# A minibinder against a secreted Kribbella protein

A glutamate lay on a β-strand at this site, its acidic side chain surrounded by tyrosine, isoleucine and proline. The target was a secreted protein from Kribbella, possibly a single domain of it, and the binder was a helical minibinder of 65 residues. All structures and effects described here were computed, and none came from a binding experiment.

Target sequence: MRSSRIAAALLAGGLVLTATTAPMTATAVPPKKCAVPVATWKFDHDQTGGWWAVTVDMTCNWKYTKEYILSVYNRRTHKSYYFDADPTTDSSYHRVITIPSTPPSARESACVDASATIYGPDTDPLDSQRLRDCFPLSSPA

Starting binder: MSDDKDYTPEEQDKLSVISVKTFVKRLIKDDPEKQKIFEEASKEIKKSKNYFKDFKEFVKELLNQ

Structure prediction before any mutation:
Amino acid sequence: MRSSRIAAALLAGGLVLTATTAPMTATAVPPKKCAVPVATWKFDHDQTGGWWAVTVDMTCNWKYTKEYILSVYNRRTHKSYYFDADPTTDSSYHRVITIPSTPPSARESACVDASATIYGPDTDPLDSQRLRDCFPLSSPA
Amino acid sequence: MSDDKDYTPEEQDKLSVISVKTFVKRLIKDDPEKQKIFEEASKEIKKSKNYFKDFKEFVKELLNQ
Repeated sequence: MRSSRIAAALLAGGLVLTATTAPMTATAVPPKKCAVPVATWKFDHDQTGGWWAVTVDMTCNWKYTKEYILSVYNRRTHKSYYFDADPTTDSSYHRVITIPSTPPSARESACVDASATIYGPDTDPLDSQRLRDCFPLSSPA
Repeated sequence: MSDDKDYTPEEQDKLSVISVKTFVKRLIKDDPEKQKIFEEASKEIKKSKNYFKDFKEFVKELLNQ
């Protein structure tokens, strides 16, 4: 038997009344959170060939150190195109990574795996946001 | 302006290594050879004066295999 009898009794009688004495707006969430990382990719070319420009942006509204980690890799082989880990007090992280395009017959993809993390004093994460997103490397038509 | 930092440079290096280890273990979880290399090399790097820099360069080499 779960605690449903205890929860029902508390909700029906006492907790609802005590909750009305605490103003919700007085406990506004502090601005101590990271945004989910953003990655976009754009195809470009010149007379020598084509490539993908991968733009990654991460932000954390945090006064102290943030851990920004970025990995861009081939989906099939896991071979790295780019890896970076940047501990910084900066509120933003921005990178542009270029990856050569492939012929459509190669059917290769790249993945962007990015995280932004802030830590408390006991090495427990206070907030951590992650993106993993993949896209085809073949030249578009 | 408050510029109190929550960590010393040494504490920051430890947190950065923990964060990167967690991230990398996820990336290599299906590759036992890379897992073995990662564990062995991580032990050797911890004595470096430039601990996090050397660790990051090692990770780049590992993932580029």

The binder's first helix crossed the target's strands, meeting that glutamate, Glu67, and Tyr119. Its third helix ran along target residues Phe83 to Pro87, and its N-terminal loop lay by Tyr64 and Pro121. Each step was made on the current lead, initially the starting binder, and compared with it.

## The helices over the strands

Step 1 was V20F, at a first-helix valine that only grazed the target's Ile69, Phe83 and Ala85. Predicted binding was much weaker, and the complex could not be modelled reliably. The gap over these strands was probably too shallow for a phenyl ring.

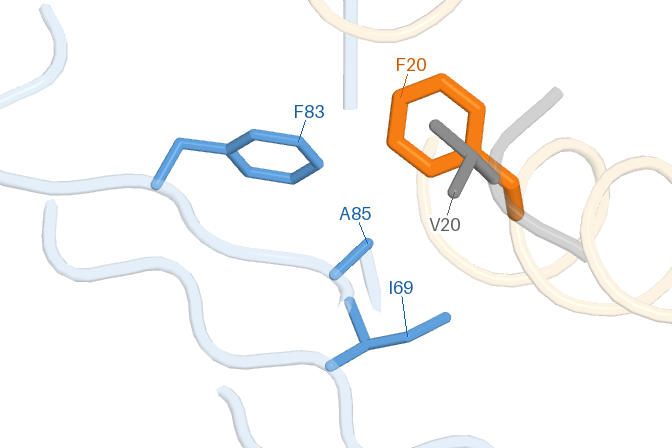
V20F by target Ile69, Phe83 and Ala85, with the old side chain gray, the new one orange and target residues blue. Each close-up shows one of several predicted models, with close polar atoms joined by dashes; the discussion ignores those that don't recur across predictions.

Step 2 combined R26N/L63P. Binder Arg26 formed a salt bridge with target Asp113 and lay against the like-charged Arg130, while binder Leu63, in the third helix, touched Phe83 and made a backbone hydrogen bond with Ser80. Predicted affinity was lower, with no dependable binding geometry. Asparagine cannot form a salt bridge and proline disrupts helices, so either could have been responsible.

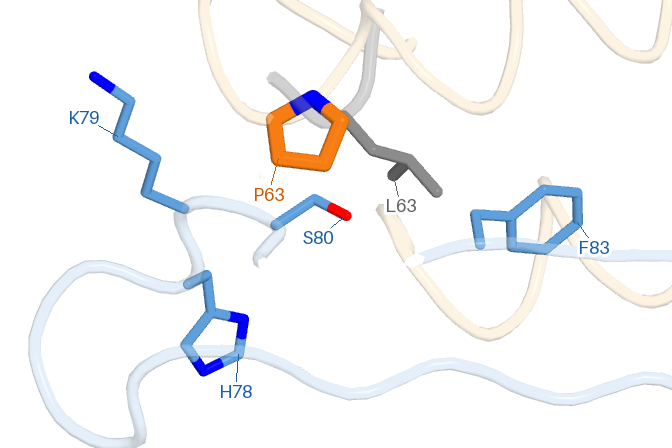
L63P, overlaid on the earlier pose, near target His78, Ser80 and Phe83.

Step 3, L15S/S19R, altered consecutive turns of the first helix. Leu15 rested on the target's Tyr119 and Thr123; Ser19 touched Glu67 and hydrogen-bonded to Tyr119. The pair was predicted to impair binding severely, and the binder's placement became uncertain. Arginine might seem a natural partner for Glu67, but it may have lacked room, and serine gave up leucine's nonpolar surface.

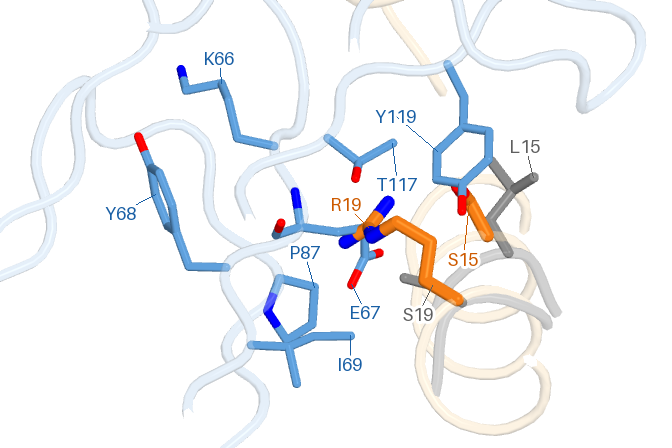
L15S/S19R, overlaid on the earlier pose, by target Glu67, Ile69 and Tyr119.

In step 4, S2Y/Q12D, binder Ser2 had no lasting target contact, whereas Gln12 hydrogen-bonded to the target's Thr65 and Glu67 and touched Pro87. Predicted affinity fell sharply, and no trustworthy complex emerged. Aspartate would bring a negative charge toward Glu67 and could not donate a hydrogen bond, a plausible cause, though the tyrosine was not tested separately.

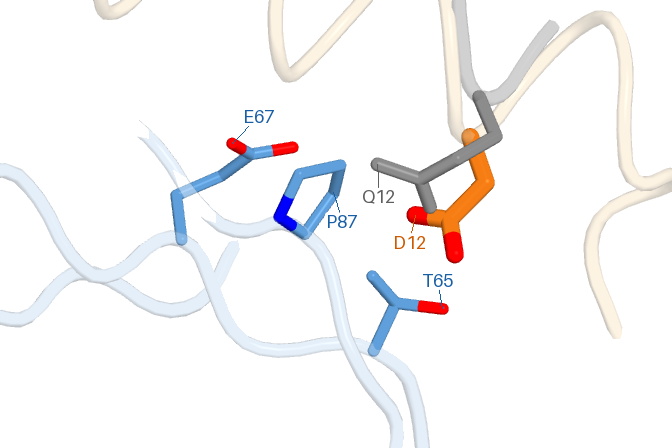
Q12D, overlaid on the earlier pose, by target Thr65, Glu67 and Pro87.

Step 5 introduced F23M/K60M. Binder Phe23 covered a patch formed by the target's Ile69, Ser71, Phe83, Asp113 and Ser115, and binder Lys60 leaned on Phe83. Predicted binding was weaker, and the docking was unresolved. A flexible methionine may cover this patch less well than a flat ring, although K60M could have contributed.

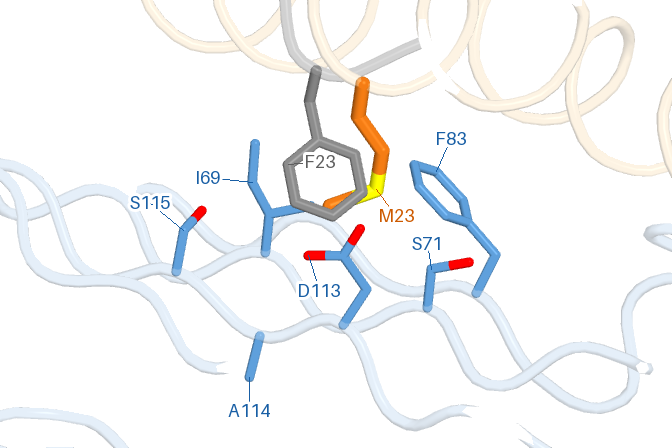
F23M by target Ile69, Ser71, Phe83, Asp113 and Ser115.

## The N-terminal loop and the first helix

Step 6 was Y7L/L15I. Binder Tyr7 hydrogen-bonded to the target backbone at Tyr119 and Gly120 and touched Pro121, while Leu15 lay on Tyr119 and Thr123. Predicted affinity was higher, and the variant became the current lead. Ile15 kept leucine's partners, but Leu7 only brushed Tyr119 and Gly120. The contacts did not explain the gain, though they suggested that the tyrosine's hydrogen bonds were dispensable.

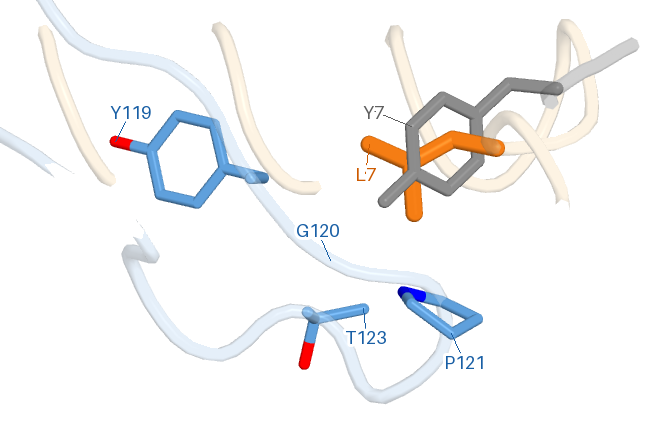
Y7L by target Tyr119, Gly120, Pro121 and Thr123.

Step 7, V24M/L27N, lay farther along the first helix. Val24 had no regular partner on the target, while Leu27 touched its Tyr73 and made a backbone hydrogen bond with His78. Predicted binding weakened greatly, leaving no credible model of the complex. Asparagine is polar and a poor helix former, so it probably suited the aromatic neighbour badly; the larger methionine may also have interfered.

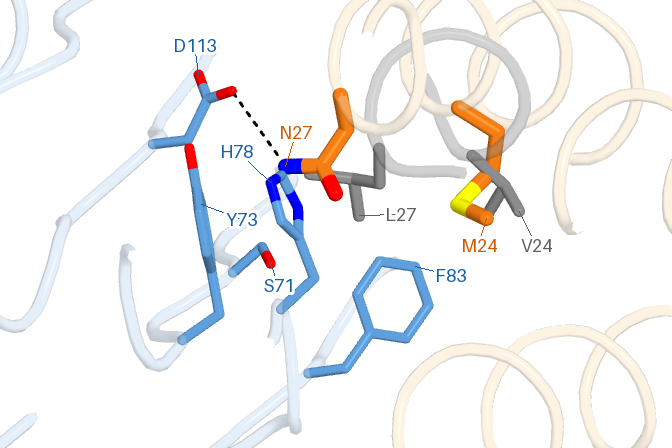
V24M/L27N near target Tyr73, His78 and Phe83.

Step 8 made S16M/S19Y, replacing binder serines that hydrogen-bonded to the target's Glu67 and Tyr119, respectively. Predicted affinity was far lower, and the binder could not be placed with confidence. Both replacements were bulky and probably crowded a stretch where the helix ran close to the strands.

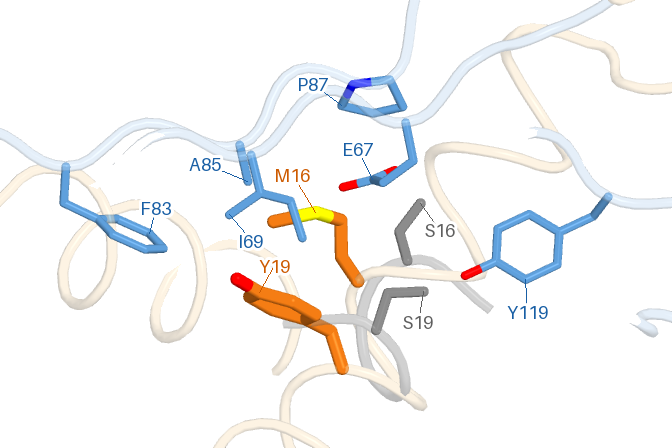
S16M/S19Y, overlaid on the earlier pose, by target Glu67, Ile69, Pro87 and Tyr119.

## Around Tyr64, Pro87 and Tyr119

Step 9 paired D6A/F52M. Asp6, in the binder's loop, lay against target Tyr64, and Phe52, in its third helix, lay on Pro87. The substitutions were predicted to impair binding. Ala6 made only glancing contact near Tyr64, and Met52 lost steady contact with the target. Binder Asp4 also lost a salt bridge to target Lys63, and Ser19 switched its hydrogen bond from Tyr119 to Glu67. Aromatic rings stack well on proline, so removing Phe52 may have contributed.

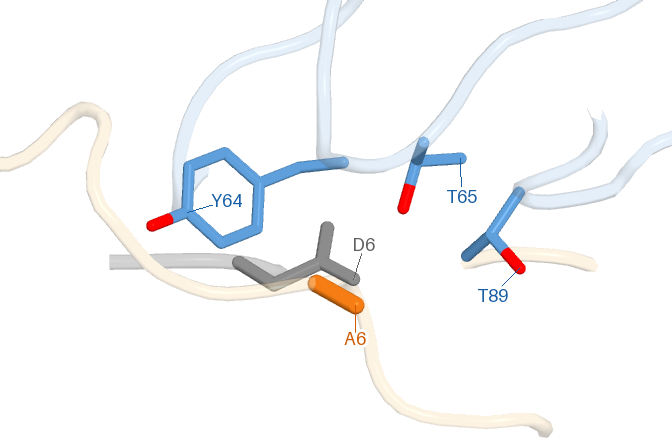
D6A by target Tyr64, Thr65 and Thr89.

Step 10 was S19T alone, at the binder serine hydrogen-bonded to target Tyr119. Predicted binding was much stronger, and this design took over as the current lead. Thr19 kept the hydrogen bond and also packed against Glu67. Elsewhere, binder Gln12 gained a hydrogen bond to target Thr65, Val20 met Ile69, and Phe23 reached Ala114. The added methyl group probably filled a small space and seated the helix better without sacrificing the hydroxyl.

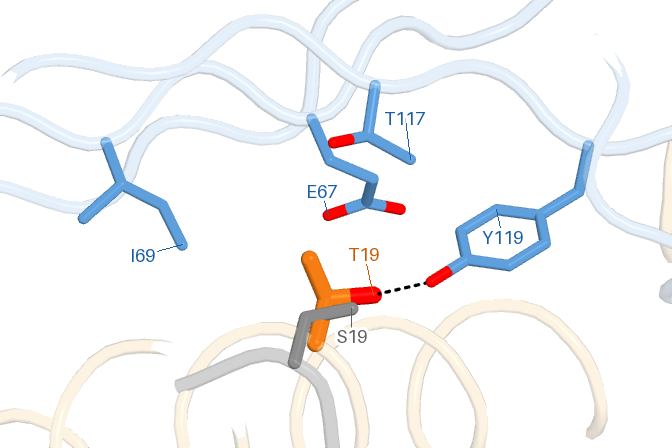
S19T among target Glu67, Ile69, Thr117 and Tyr119.

Step 11, N50K, changed a binder loop residue just before the third helix that had no stable target contact. Predicted affinity dropped steeply. Lys50 did not engage the target either, but binder Lys56 lost its salt bridge to Asp84 and Val20 left Ile69. Direct contacts offered no explanation; the asparagine may have helped shape the loop that positioned the helix.

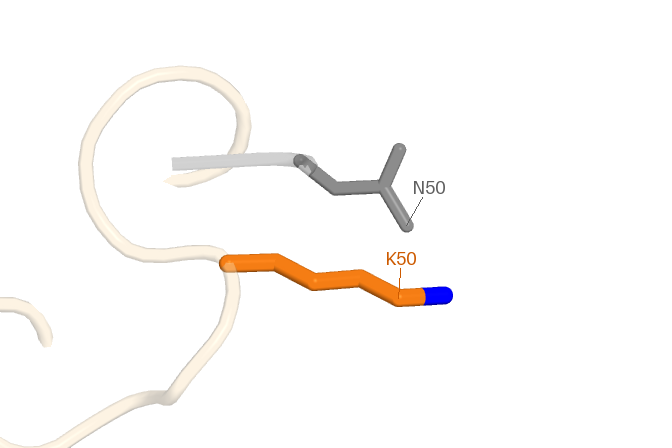
N50K, with the old binder overlaid on the new pose and no target residue near enough to be drawn.

Step 12 brought L7F/Q65M. Binder Leu7 by then only skimmed the target's Gly120 and Thr123, and the binder's C-terminal Gln65 had no consistent contact. The pair was predicted to improve binding and was carried forward as the current lead. Phe7 settled on Tyr119, Pro121 and Thr123, while Met65 remained unengaged. Hydrogen bonds from binder Asp6 to Thr65 and from binder Leu63 to Ser80 were lost. The ring's broader packing was the likelier source of the gain, though it was not isolated.

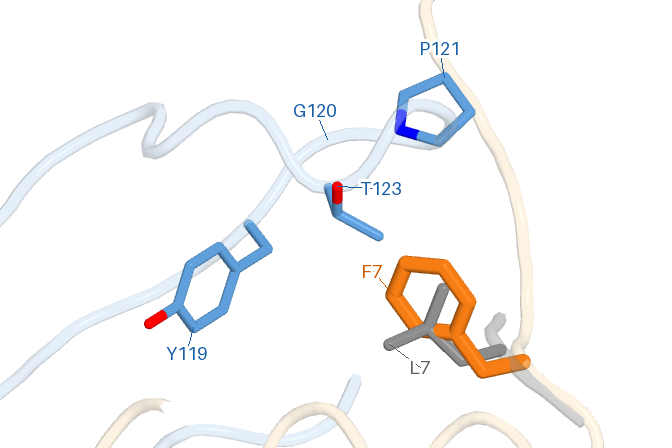
L7F by target Tyr119, Gly120, Pro121 and Thr123.

## Glu67 and the neighbouring nonpolar patches

Step 13 was T19Q/K53E. Binder Thr19 touched the target's Glu67 and hydrogen-bonded to Tyr119, while Lys53, in the third helix, had no steady partner. Predicted binding was far weaker. Gln19 retained those contacts and added a hydrogen bond to Thr117, and Glu53 stayed off the target. However, binder Gln12 lost its bond to Glu67, Phe7 left Pro121, and the Asp4 salt bridge disappeared. The longer side chain may have shifted the helix, though the charge reversal could also have mattered.

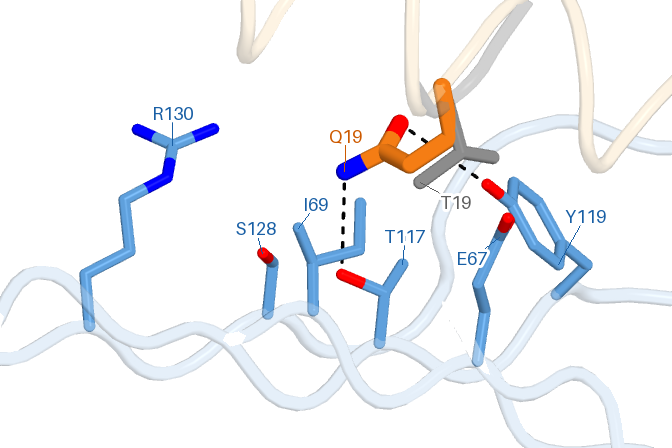
T19Q by target Glu67, Ile69, Thr117 and Tyr119.

Step 14, F23L, replaced the binder ring that spanned the target's Ile69, Ser71, Phe83 and Asp113 to Ser115. Predicted affinity was much lower, and no reliable binding mode remained. Together with the methionine variant, this single substitution suggested that the patch needed a broad aromatic face and that hydrophobicity alone was insufficient.

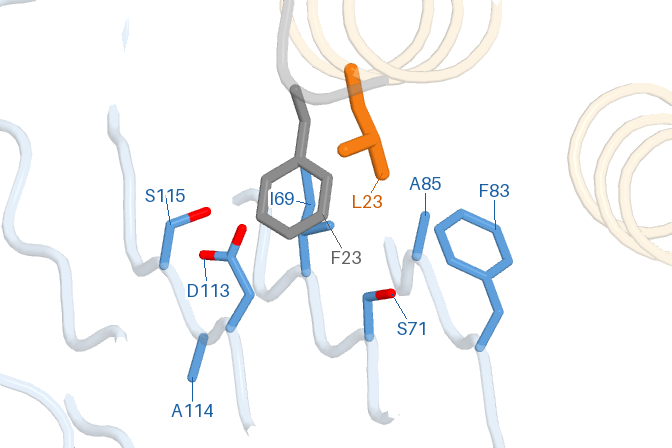
F23L over target Ile69, Ser71, Phe83 and Asp113 to Ser115.

Step 15 combined F52K/K60Q in the third helix, where Phe52 covered the target's Ala85 and Pro87 and Lys60 lightly touched Phe83. These were predicted to impair binding greatly. Gln60 packed against Phe83, but Lys52 hardly reached Pro87, and binder Gln12 and Thr19 lost their hydrogen bond and packing with Glu67. As in step 9, losing the ring over this nonpolar spot was a likely but unisolated cause.

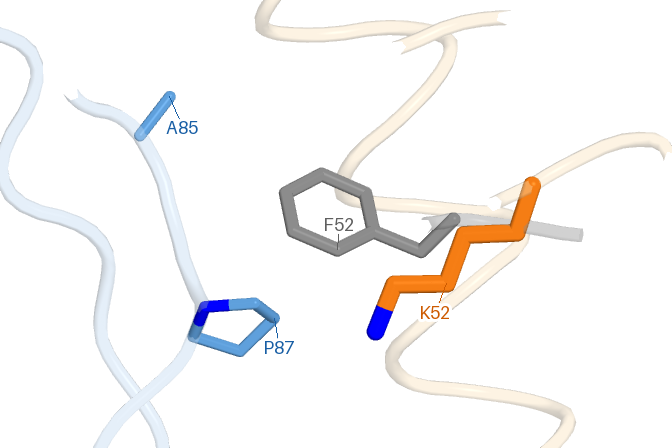
F52K by target Ala85 and Pro87.

In step 16, Q12R replaced the binder glutamine that hydrogen-bonded to the target's Thr65 and Glu67. Predicted binding was markedly weaker. Arg12 lay on Thr65 and Pro87 but kept neither hydrogen bond and formed no salt bridge with Glu67. Binder Phe7, Val20 and Phe52 also lost some packing. With the aspartate variant, this suggested that glutamine's reach and neutral amide fitted better than either charged residue.

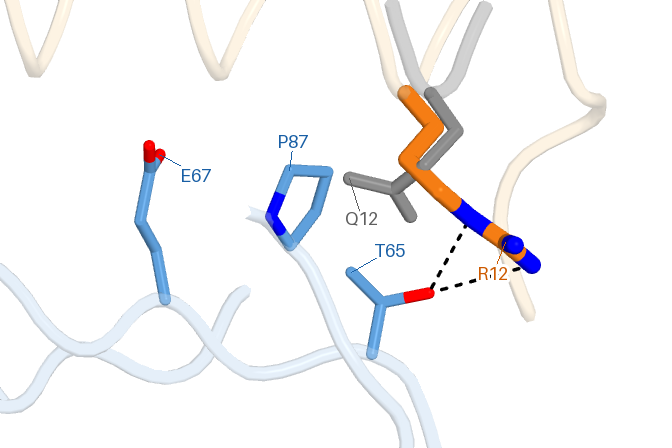
Q12R by target Thr65, Glu67 and Pro87.

## The Lys63 loop and the Glu67 strand

Step 17, D4E/K5I, altered the binder's N-terminal loop. Asp4 formed a salt bridge with target Lys63, and Lys5 just grazed Tyr64. Predicted affinity was essentially unchanged, and the current lead was kept. Glu4 lost the salt bridge, while Ile5 packed against the target's Trp62, Tyr64, Gly120 and Pro121. Binder Asp6 and Phe7 each gave up some packing, so gains and losses may have cancelled.

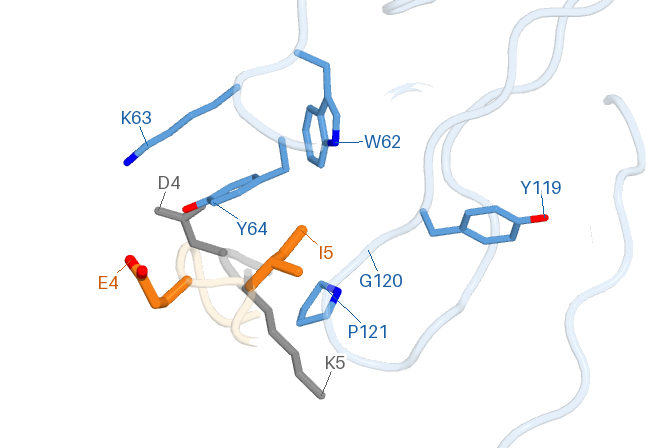
D4E/K5I by target Trp62, Lys63, Tyr64 and Pro121.

Step 18 was T19N/D30E. Binder Thr19 lay against the target's Glu67 and bonded to Tyr119, and Asp30, in the loop after the first helix, had no persistent contact. Predicted affinity was far lower. Asn19 hydrogen-bonded to both Glu67 and Tyr119, and Glu30 remained free, but binder Gln12 lost its bond to Glu67 and Val20 left Ile69. The amide may have competed with Gln12 and fitted less snugly than threonine, although D30E was not tested alone.

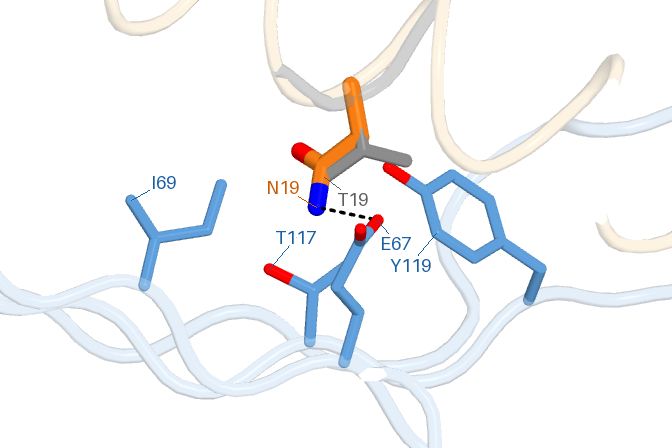
T19N by target Glu67, Ile69, Thr117 and Tyr119.

## The resulting complex

The best design came from step 12 and differed from the start by Y7F/L15I/S19T/Q65M. Its predicted binding was much stronger than the starting binder's, and its interface was modelled with confidence.

Final binder: MSDDKDFTPEEQDKISVITVKTFVKRLIKDDPEKQKIFEEASKEIKKSKNYFKDFKEFVKELLNM

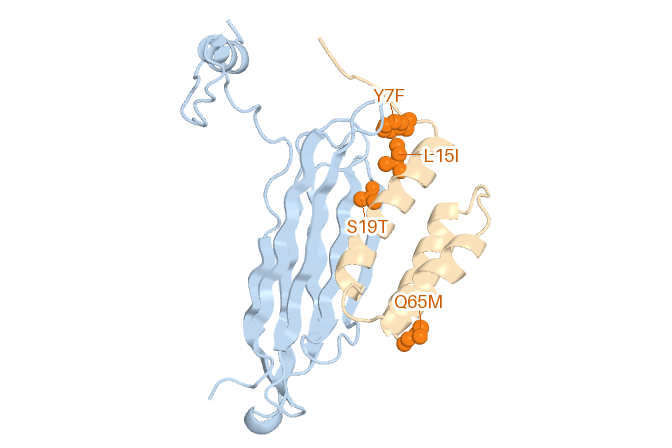
The final complex, with the target pale blue, the binder pale orange and side chains that differ from the start as orange spheres.

## What the site favored

The predictions favored a close-fitting first helix with small or neutral polar residues around the target's Glu67. Binder Gln12 bonded to Thr65 and Glu67, Ser16 bonded to Glu67, and Thr19 offered Tyr119 a hydroxyl on a compact, branched side chain. Val20 was better kept small over Ile69.

Around this polar centre, the models favored aromatic rings: binder Phe23 over Ile69 and Phe83 and, on the evidence of paired substitutions, Phe52 on Ala85 and Pro87 and Phe7 by Pro121. Binder Ile15 and Leu27 supplied aliphatic packing against Tyr119 and Tyr73, and Lys56 paired with Asp84.

The predictions argued against bulk at binder positions 16, 19 and 20, charge at position 12, amides at position 19, and non-aromatic residues at positions 23 and 52, though several of these were seen only in combination. Binder Asn50 was also best retained despite having no steady target contact, and extra hydrogen bonds did not help when neighbouring contacts were lost.